# Binder design against small ribosomal subunit protein uS7

The target is small ribosomal subunit protein uS7 from Roseiflexus castenholzii.

Target sequence: MPRRGTIERRIPPPDPRYNSVLVQQFINKVMQRGKKSIAEKIVYQAFDLAAERLKKPAMEIFETAIRNAGPVIEVKPRRVGGATYQVPVEVKSDRRQSLAMRWLLMSARARSGKPMYERLAAELIDAYNNTGATIKRKEDVQRMAEANRAFSHYGRF

Starting binder sequence: MREYTEEELEKVALDYAAFQREYFSEDDDDGEDSPSMDEYVEELLDMKRNGELQSPAYQFGLFMLNFFEEIMRRR

In silico complex, binder last:
């Protein structure tokens, strides 16, 4: 039986509306200064609006948006042989979801002229359709990693 | 792949560092003593100033920054 100190994962309880850990993790990332009820309202309003606009269940939209937005490869600085390189590394499933959520929120917050729930809904819809600023960032990150991998293969003489 | 002046290299490398910082840092802690992006920028500038332009590390950095510029396209 593992001790509490050896379990480093923090899995929140599922959210109260969809009974989904993934949704709760997203709510937690929206949350500022511990104001959970405000974050829940924003997320649920955005889900309702996105579902209304796409005529699809909110959970299908959210799960597809997260799947589309998560990169599978990225670059990280690593010291190799006394020098620092930007090296391609695989992105594990938990980090893929975490990055997708963060980039959705960053992209939504960068929108202007609308309440947060509308901006978030618009970004979710775009990501669901595999377009928009979140998807562009995912594609940029992956293209950089893939090009770096190709270059490091030939540049290691 | 184009070479940069020292001023150009500093600018594009700092832009790349800012792009990388938009990742959430709490998920980036892999428990390793990895160089920061600021350290990376300084290493590239040092290599440029010292004329170490043929080193593999500099060449990889140059490629990465050229590609980054192409992706970002003057915003």
């Amino acid at each position: 039986m593992p001790r509490r100190g050896t379990i480093e994962r923090r899995i929140p309880p599922p959210d109260p509306r969809y009974n989904s850990v993934l949704v709760q993790q997203f709510i937690n990332k929206v949350m500022q200064r511990g104001k959970k009820s405000i974050a829940e309202k924003i997320v649920y309003q955005a889900f309702d609006l996105a579902a209304e606009r796409l005529k699809k269940p909110a959970m299908e939209i959210f799960e597809t948006a997260i799947r589309n937005a998560g990169p599978v490869i990225e670059v990280k600085p690593r010291r190799v042989g006394g020098a620092t390189y930007q090296v391609p590394v695989e992105v594990k499933s938990d980090r893929r979801q975490s990055l997708a959520m963060r980039w959705l929120l960053m992209s939504a917050r960068a929108r202007s002229g609308k309440p947060m729930y509308e901006r978030l809904a618009a970004e979710l819809i775009d990501a669901y359709n595999n377009t928009g600023a979140t998807i562009k960032r995912k594609e940029d990150v992956q293209r950089m990693a893939e090009a770096n991998r190709a270059f490091s293969h030939y540049g290691r003489f | 792949m184009r070479e940069y002046t020292e001023e150009e290299l500093e600018k594009v490398a700092l832009d790349y560092a800012a792009f990388q910082r938009e990742y959430f840092s709490e998920d980036d802690d892999d428990g390793e003593d990895s160089p920061s992006m600021d350290e990376y920028v300084e290493e590239l500038l040092d290599m440029k100033r010292n004329g170490e332009l043929q080193s593999p590390a500099y060449q990889f950095g140059l490629f990465m920054l050229n590609f980054f510029e192409e992706i970002m396209r003057r915003r």

All structures here are predictions, and every binding outcome is computed from them rather than measured.

## Helix 3 and other contact points

Step 1. With F60->N, does the binder hold the target more firmly?

Result: Yes, the predicted hold is far firmer, and this variant becomes the working design. In binder helix 3, F60 lies against target Y85, F151, S152 and G155. Asparagine keeps only Y85 among these but adds a hydrogen bond to the backbone of target Q86. Elsewhere, binder D28 meets target R95, and binder A57 loses its backbone hydrogen bond to target Y85. A small amide may suit this spot because it can pair with the backbone of a target strand, which a phenyl ring cannot do.

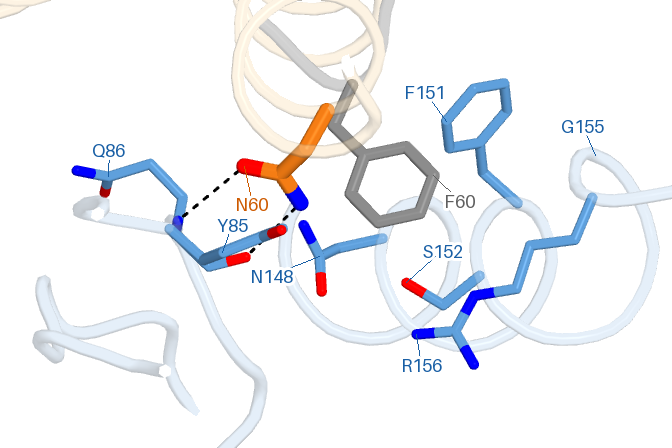
F60->N is shown with the old side chain in gray, the new one in orange, and target residues including Y85, Q86 and F151 in blue. Throughout, dashed lines are the polar contacts of just the one model drawn; the text counts only contacts that most of the models share.

Step 2. Should we worry that F24->Y/A57->S/F67->V might harm binding?

Result: No, predicted binding is about the same, and the working design stays as it is. In binder helix 1, F24 only grazes target E74 and R95, while Y24 makes a backbone hydrogen bond to target R102. In helix 3, S57 rests on target Y85 as alanine does. V67 keeps target M144 and A147 but gives up R143, which binder I71 picks up. The separate effects could be small or could cancel.

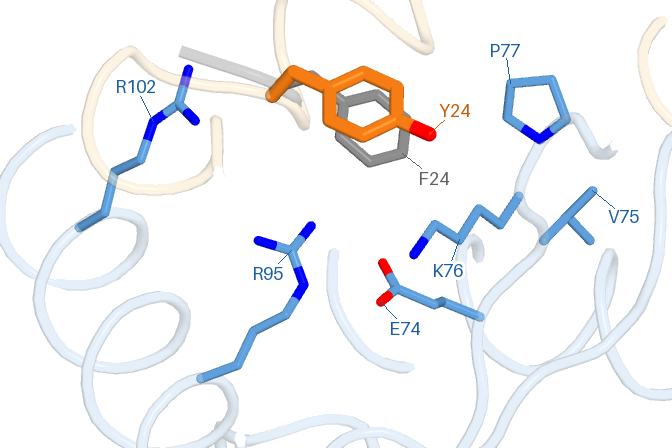
F24->Y is shown near target E74, R95 and R102.

Step 3. What is the effect of G31->Y on binding?

Result: Neutral, in the prediction, so glycine stays. G31, in the binder's loop, has no lasting contact with the target. Tyrosine reaches target K76, but binder D30, E32 and S34 lose their interactions with target R78. The loop appears to trade one attachment for another.

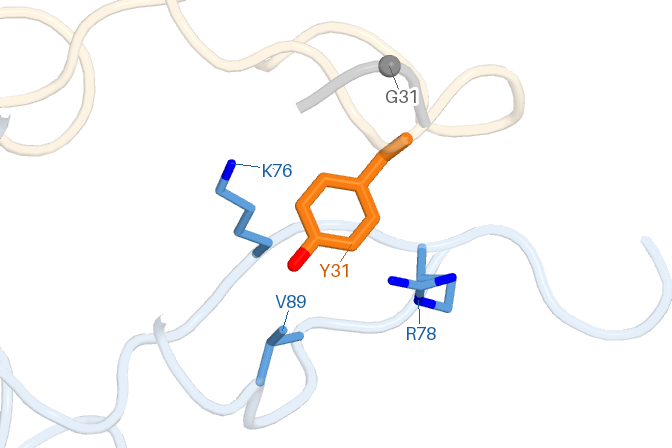
G31->Y is shown with target K76, R78 and V89, with the old binder laid onto the new pose.

Step 4. Would P56->K give the binder a firmer hold?

Result: No, the modelled hold is about as firm as before, and the edit is dropped. Proline and lysine both touch target Y85 from binder helix 3. Binder M64 loses contact with target V75, at little apparent cost, and the new positive charge finds no salt bridge.

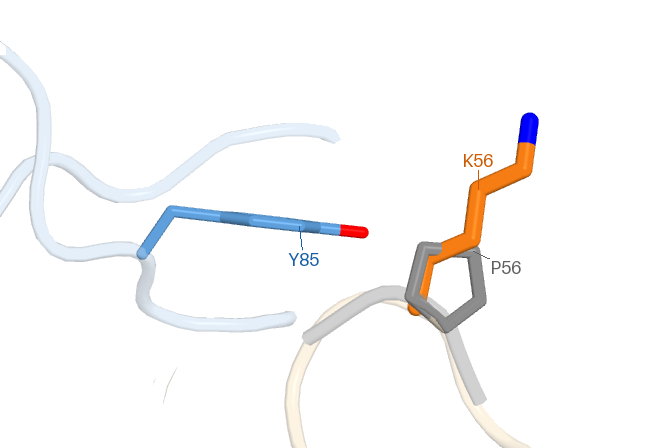
P56->K is shown beside target Y85.

## Around target Q86

Step 5. Is there reason to fear that Y16->V might spoil binding?

Result: Yes, binding is predicted to be far worse, so the working design keeps tyrosine. From binder helix 1, Y16 hydrogen bonds to target Q86 and fits against Q86 and M144. Valine makes no stable target contact. Binder N60 and F63 gain contacts around target N148, while binder S34 and P35 let go of target R78. Valine is probably too short to span the gap that tyrosine fills.

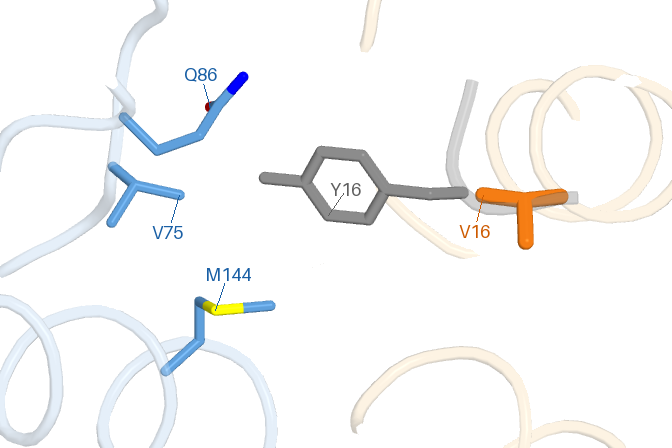
Y16->V is shown with target V75, Q86 and M144.

Step 6. What does Y40->Q do to binding?

Result: Negative. Computed binding is weaker, and the edit is set aside. Y40, in binder helix 2, covers target T84 and Q86. Glutamine instead touches target P77 and hydrogen bonds to Q86, while binder Y16 loses its hold on Q86. Binder E39 gains a salt bridge with target R79, but this seems not to repay the missing ring and the disturbance to Y16.

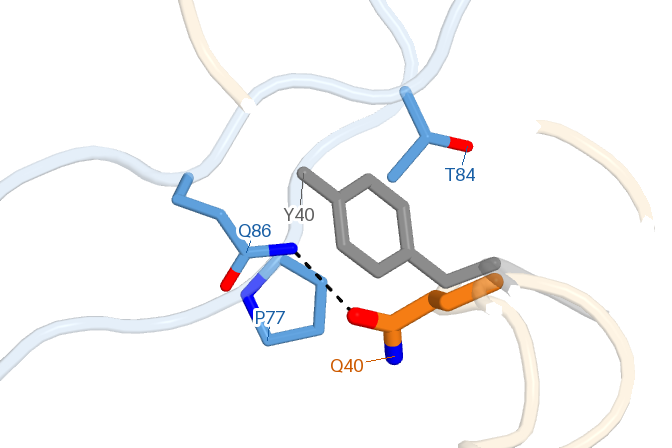
Y40->Q is shown with target P77, T84 and Q86.

Step 7. If the binder carries Y40->F, does it grip more firmly?

Result: No, the predicted grip is much the same, and Y40 stays. Phenylalanine lacks tyrosine's hydroxyl but covers the same target residues, T84 and Q86. Among other shifts, the salt bridge from binder E39 to target R79 appears again. Read alongside step 6, this suggests that the ring is the useful part of binder residue 40.

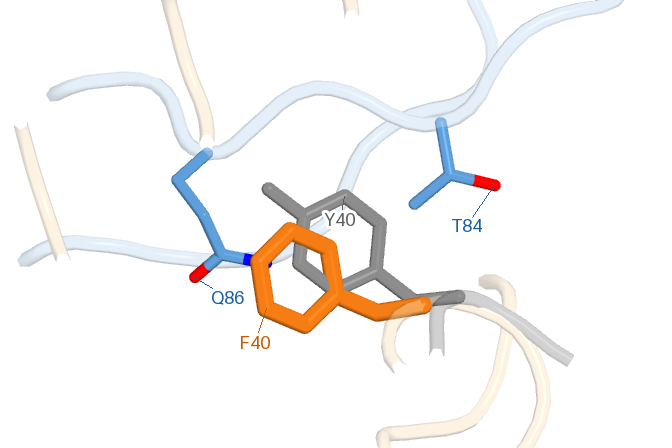
Y40->F is shown against target T84 and Q86.

## The target helices and the patch around target Y85

Step 8. Should we worry that S25->G might weaken binding?

Result: No, it is predicted to enhance binding, and it joins the working design. Position 25 lies in the loop just after binder helix 1, where serine and glycine alike only brush target R102. Nearby, binder Y23 gains a backbone hydrogen bond to R102, while binder P35 loses contact with target R78. Glycine allows backbone angles that other residues disfavor, so it may help the end of the helix settle against the target.

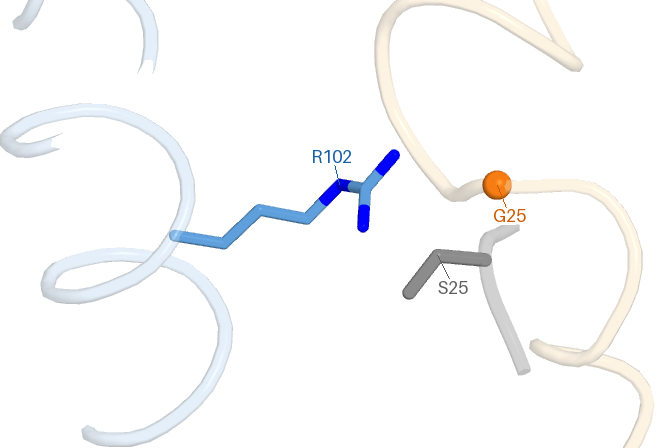
S25->G is shown near target R102.

Step 9. How does Y16->G/Q59->A/F67->Y affect binding?

Result: Negatively. Predicted binding is far worse, and none of these edits is kept. Glycine at binder position 16 loses the contacts with target Q86 and M144. In helix 3, A59 sits against target F151, which glutamine only skims, and Y67 keeps phenylalanine's partners, target R143, M144 and A147. Binder R75 also loses its salt bridge with target D140. Step 5 makes the removal of Y16 the likeliest cause, although this variant does not isolate it.

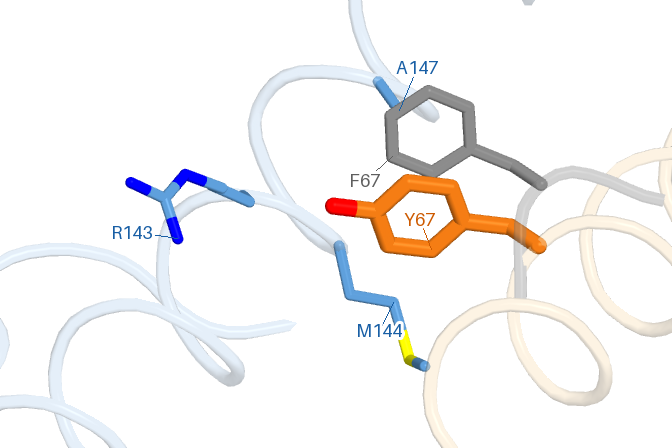
F67->Y is shown with target R143, M144 and A147.

Step 10. Does P56->D make the binder hold on more tightly?

Result: No, the computed hold is about the same, so proline stays. Aspartate keeps proline's contacts with target Y85 and F157. Since lysine is also tolerated, charge seems to matter little at this position in binder helix 3.

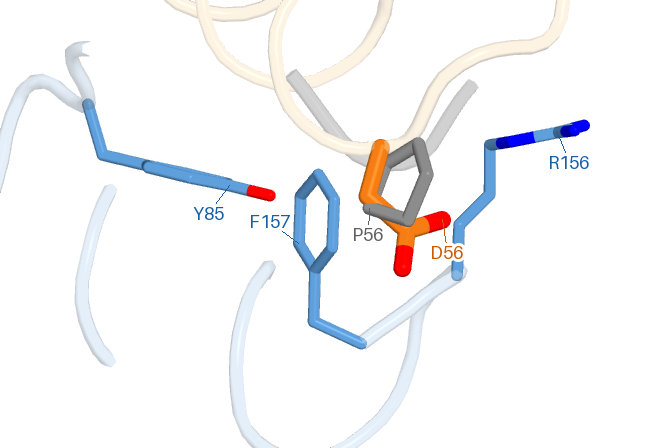
P56->D is shown with target Y85, R156 and F157.

Step 11. Is A57->L a threat to binding?

Result: Yes, binding is predicted to worsen greatly, and the working design keeps alanine. A57, in binder helix 3, sits against target Y85, and leucine reaches target T84 as well. However, binder P56 loses target F157, and binder D28 loses its salt bridge with target R95. Serine is tolerated here within the combination in step 2, so the site may have room only for a small side chain, with leucine nudging the binder out of place.

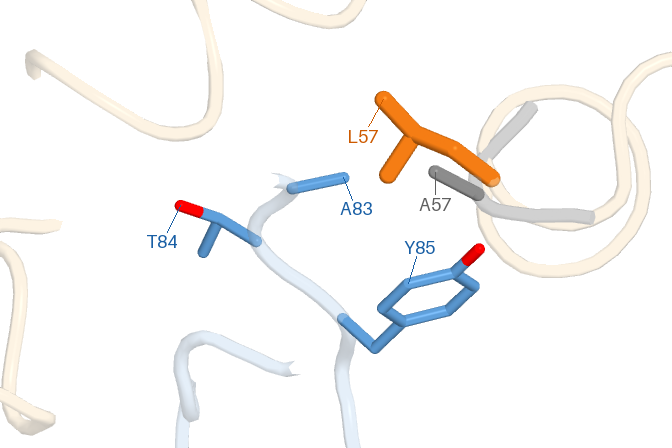
A57->L is shown beside target A83, T84 and Y85.

Step 12. What is the effect of F19->W/F67->V/R74->E?

Result: Positive. Predicted binding improves, and all three edits enter the working design. In binder helix 1, F19 hardly reaches target D140, whereas the larger W19 rests on target V141. In helix 3, V67 keeps target M144 and A147 but releases R143. Binder R74 has no regular partner, while its replacement, glutamate, forms a salt bridge with that same target R143.

In the loop, binder D28 gains a salt bridge with target K76 but also approaches the like charge of target E74. Better hydrophobic contact and charge pairing could both contribute, and no single edit can take the credit.

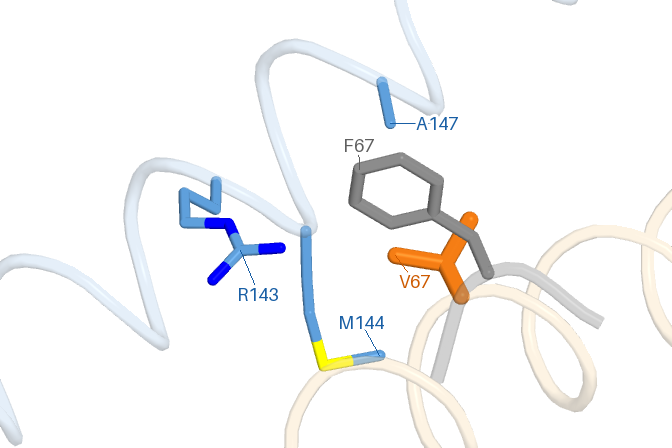
F67->V is shown with target R143, M144 and A147.

Step 13. Would the binder hold on more firmly with P56->Y?

Result: No, it is predicted to hold far less firmly, and the edit is dropped. Binder P56 lies against target Y85, but the tyrosine variant cannot be placed reliably on the target, so contacts cannot explain the loss. Given that lysine and aspartate are tolerated in earlier working designs, one possibility is that a bulky, rigid ring does not fit here.

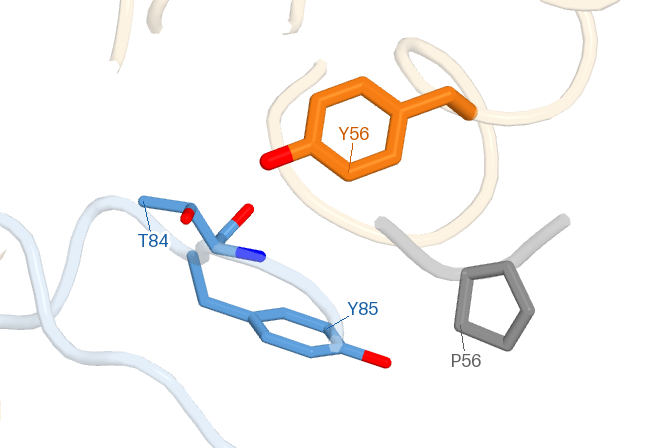
P56->Y is shown near target T84 and Y85, with the variant laid onto the earlier design's pose.

## Hydrophobic contacts on the target helices

Step 14. Should we be concerned that F63->W might damage binding?

Result: No, it seems to leave predicted binding alone, and F63 stays. From binder helix 3, either ring lies against target A147 and F151. Tryptophan adds a hydrogen bond to the backbone of A147, which may do little more than replace a bond to water.

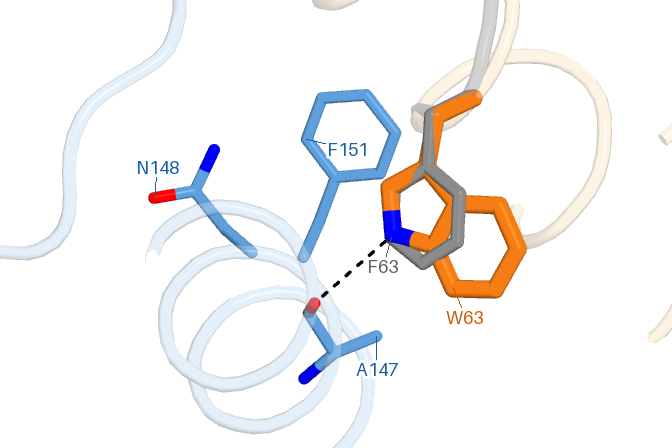
F63->W is shown with target A147, N148 and F151.

Step 15. Which word describes the effect of F24->L on binding?

Result: Neutral, as modelled, so the working design is unchanged. F24, in binder helix 1, now nestles against target L99, W103 and V141. Leucine keeps L99 and V141 and adds a backbone hydrogen bond to target R95. Binder Y23 loses its hydrogen bond to target R102 and its packing against W103, while binder P35 and M37 gain contacts with target R78 and P77, respectively. The gains and losses plausibly balance.

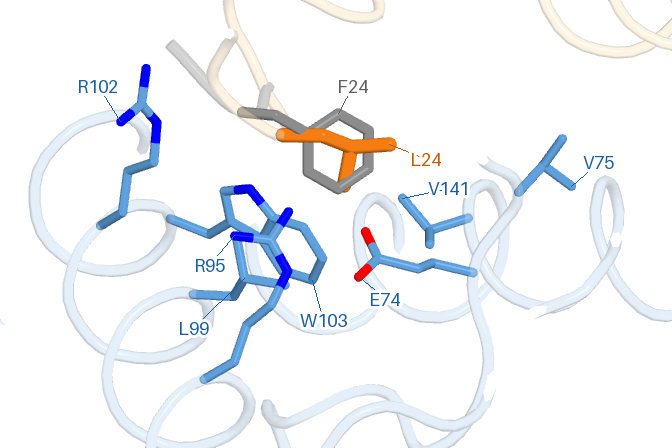
F24->L is shown among target R95, L99, R102, W103 and V141.

Step 16. With F63->L, is the binder's grip any firmer?

Result: No, it is expected to be about as firm as before, and the edit is not kept. Leucine retains target F151 but no longer reaches A147. Further along helix 3, binder E70 pairs with target R143, and binder E74 with target K136. An aromatic ring appears unnecessary at position 63, though these salt bridges may mask a small loss.

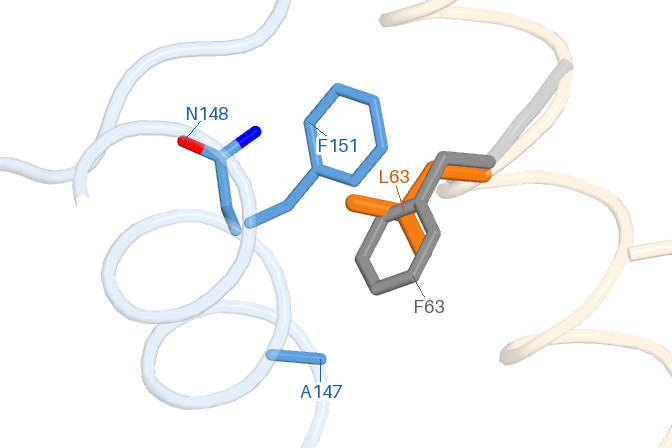
F63->L is shown with target A147, N148 and F151.

Step 17. Need we worry about binding with F63->Y?

Result: No, computed binding is essentially unchanged, and phenylalanine again stays. Like tryptophan, tyrosine keeps target A147 and F151 and hydrogen bonds to the A147 backbone. Binder W19 also gains contact with target D140. Position 63 seems to accept a range of large hydrophobic side chains, with no clear reward for the extra hydrogen bond.

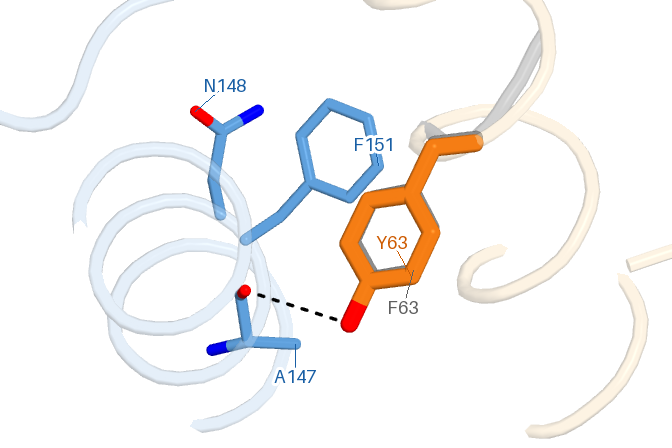
F63->Y is shown with target A147, N148 and F151.

## The acidic loop and the target strands

Step 18. What effect does Y23->R/D30->L/N60->Q have?

Result: Negative. Predicted binding falls, and the working design takes none of the edits. In binder helix 1, Y23 makes backbone hydrogen bonds to target R102 and W103 and lies against W103, R137 and V141. Arginine loses those bonds and the R137 contact. It pairs with target E74 and bonds to the V75 backbone, but comes close to positively charged target R95. Next door, binder F24 loses target L99, W103 and V141.

In the binder's loop, L30 cannot make aspartate's salt bridges with target K76 and R78. In helix 3, Q60 keeps the bond to the target Q86 backbone and also reaches N148 and F151. The losses around binder positions 23 and 30 look the likelier causes, but the edits are not separated here.

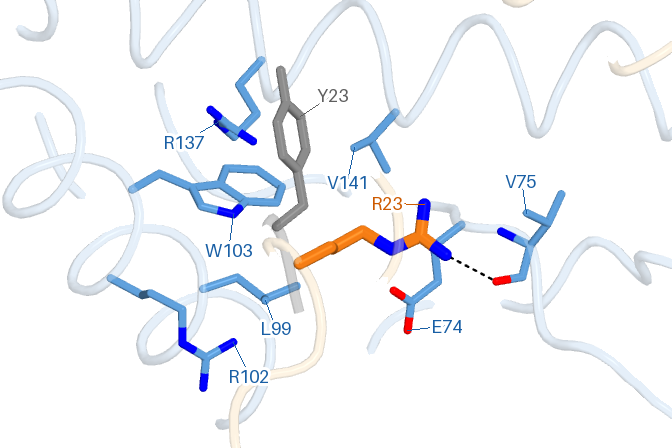
Y23->R is shown among target E74, V75, R102, W103, R137 and V141.

Step 19. Would D30->N let the binder hold the target more firmly?

Result: No, the predicted hold is about the same, and D30 stays. The uncharged asparagine touches target P77 and gives up the salt bridges with target K76 and R78. In the same loop, binder D28 loses its salt bridge with K76, and binder E32 its contact with R78. These pairings seem dispensable, perhaps because water competes for them, so the lost charge at position 30 is unlikely to explain step 18 alone.

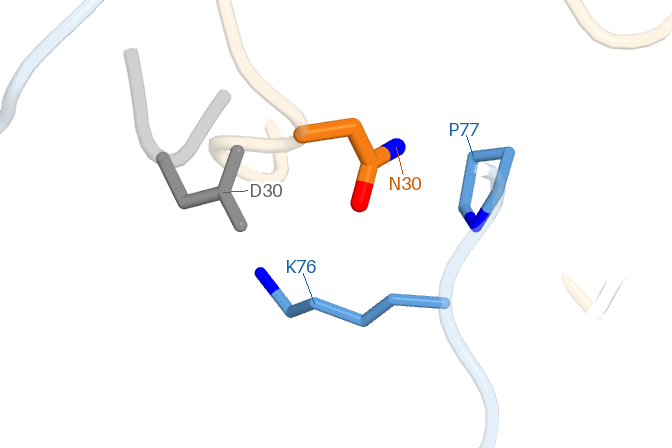
D30->N is shown with target K76 and P77, with the old binder laid onto the new pose.

## The whole interface

The best design overall is the working design from step 12. It carries F19->W/S25->G/F60->N/F67->V/R74->E and is predicted to bind far better than the starting binder.

Final binder sequence: MREYTEEELEKVALDYAAWQREYFGEDDDDGEDSPSMDEYVEELLDMKRNGELQSPAYQNGLFMLNVFEEIMRER

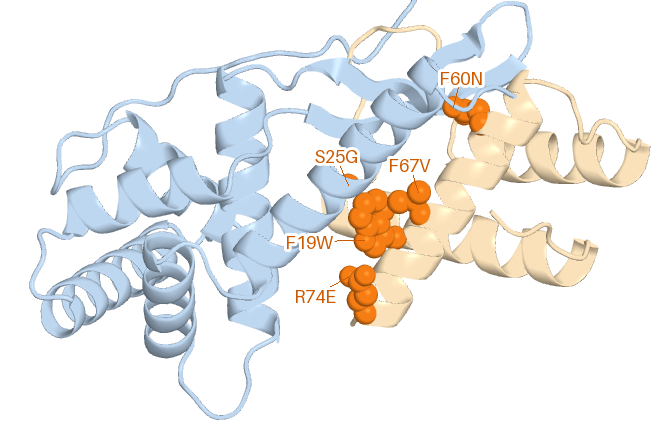
The final complex is shown with the target in pale blue, the binder in pale orange, and the side chains that differ from the start as orange spheres.

Along the target strand from T84 to Q86, the predictions favor tyrosine at binder position 16, reaching both Q86 and M144, and an aromatic ring at binder position 40. They also strongly favor asparagine over phenylalanine at binder position 60, where the amide bonds to the strand's backbone. Beside target Y85, they favor a small binder residue at 57 and accept proline, lysine or aspartate at 56.

On the target helices, the favored binder places Y23 and a hydrophobic residue 24 against the surface around target W103 and V141, followed by glycine at 25. Binder W19, V67 and E74 are favored as a set, meeting target V141, M144 and R143, respectively. Binder position 63 does about equally well with phenylalanine, tryptophan, tyrosine or leucine, and the single edits at loop positions 30 and 31 make little difference.

The predictions argue against shrinking binder Y16, exchanging the ring at 40 for glutamine, placing leucine at 57 or tyrosine at 56, and combining Y23->R/D30->L/N60->Q. They favor preserving the fit around target Y85 and Q86 over simply adding hydrogen bonds or salt bridges.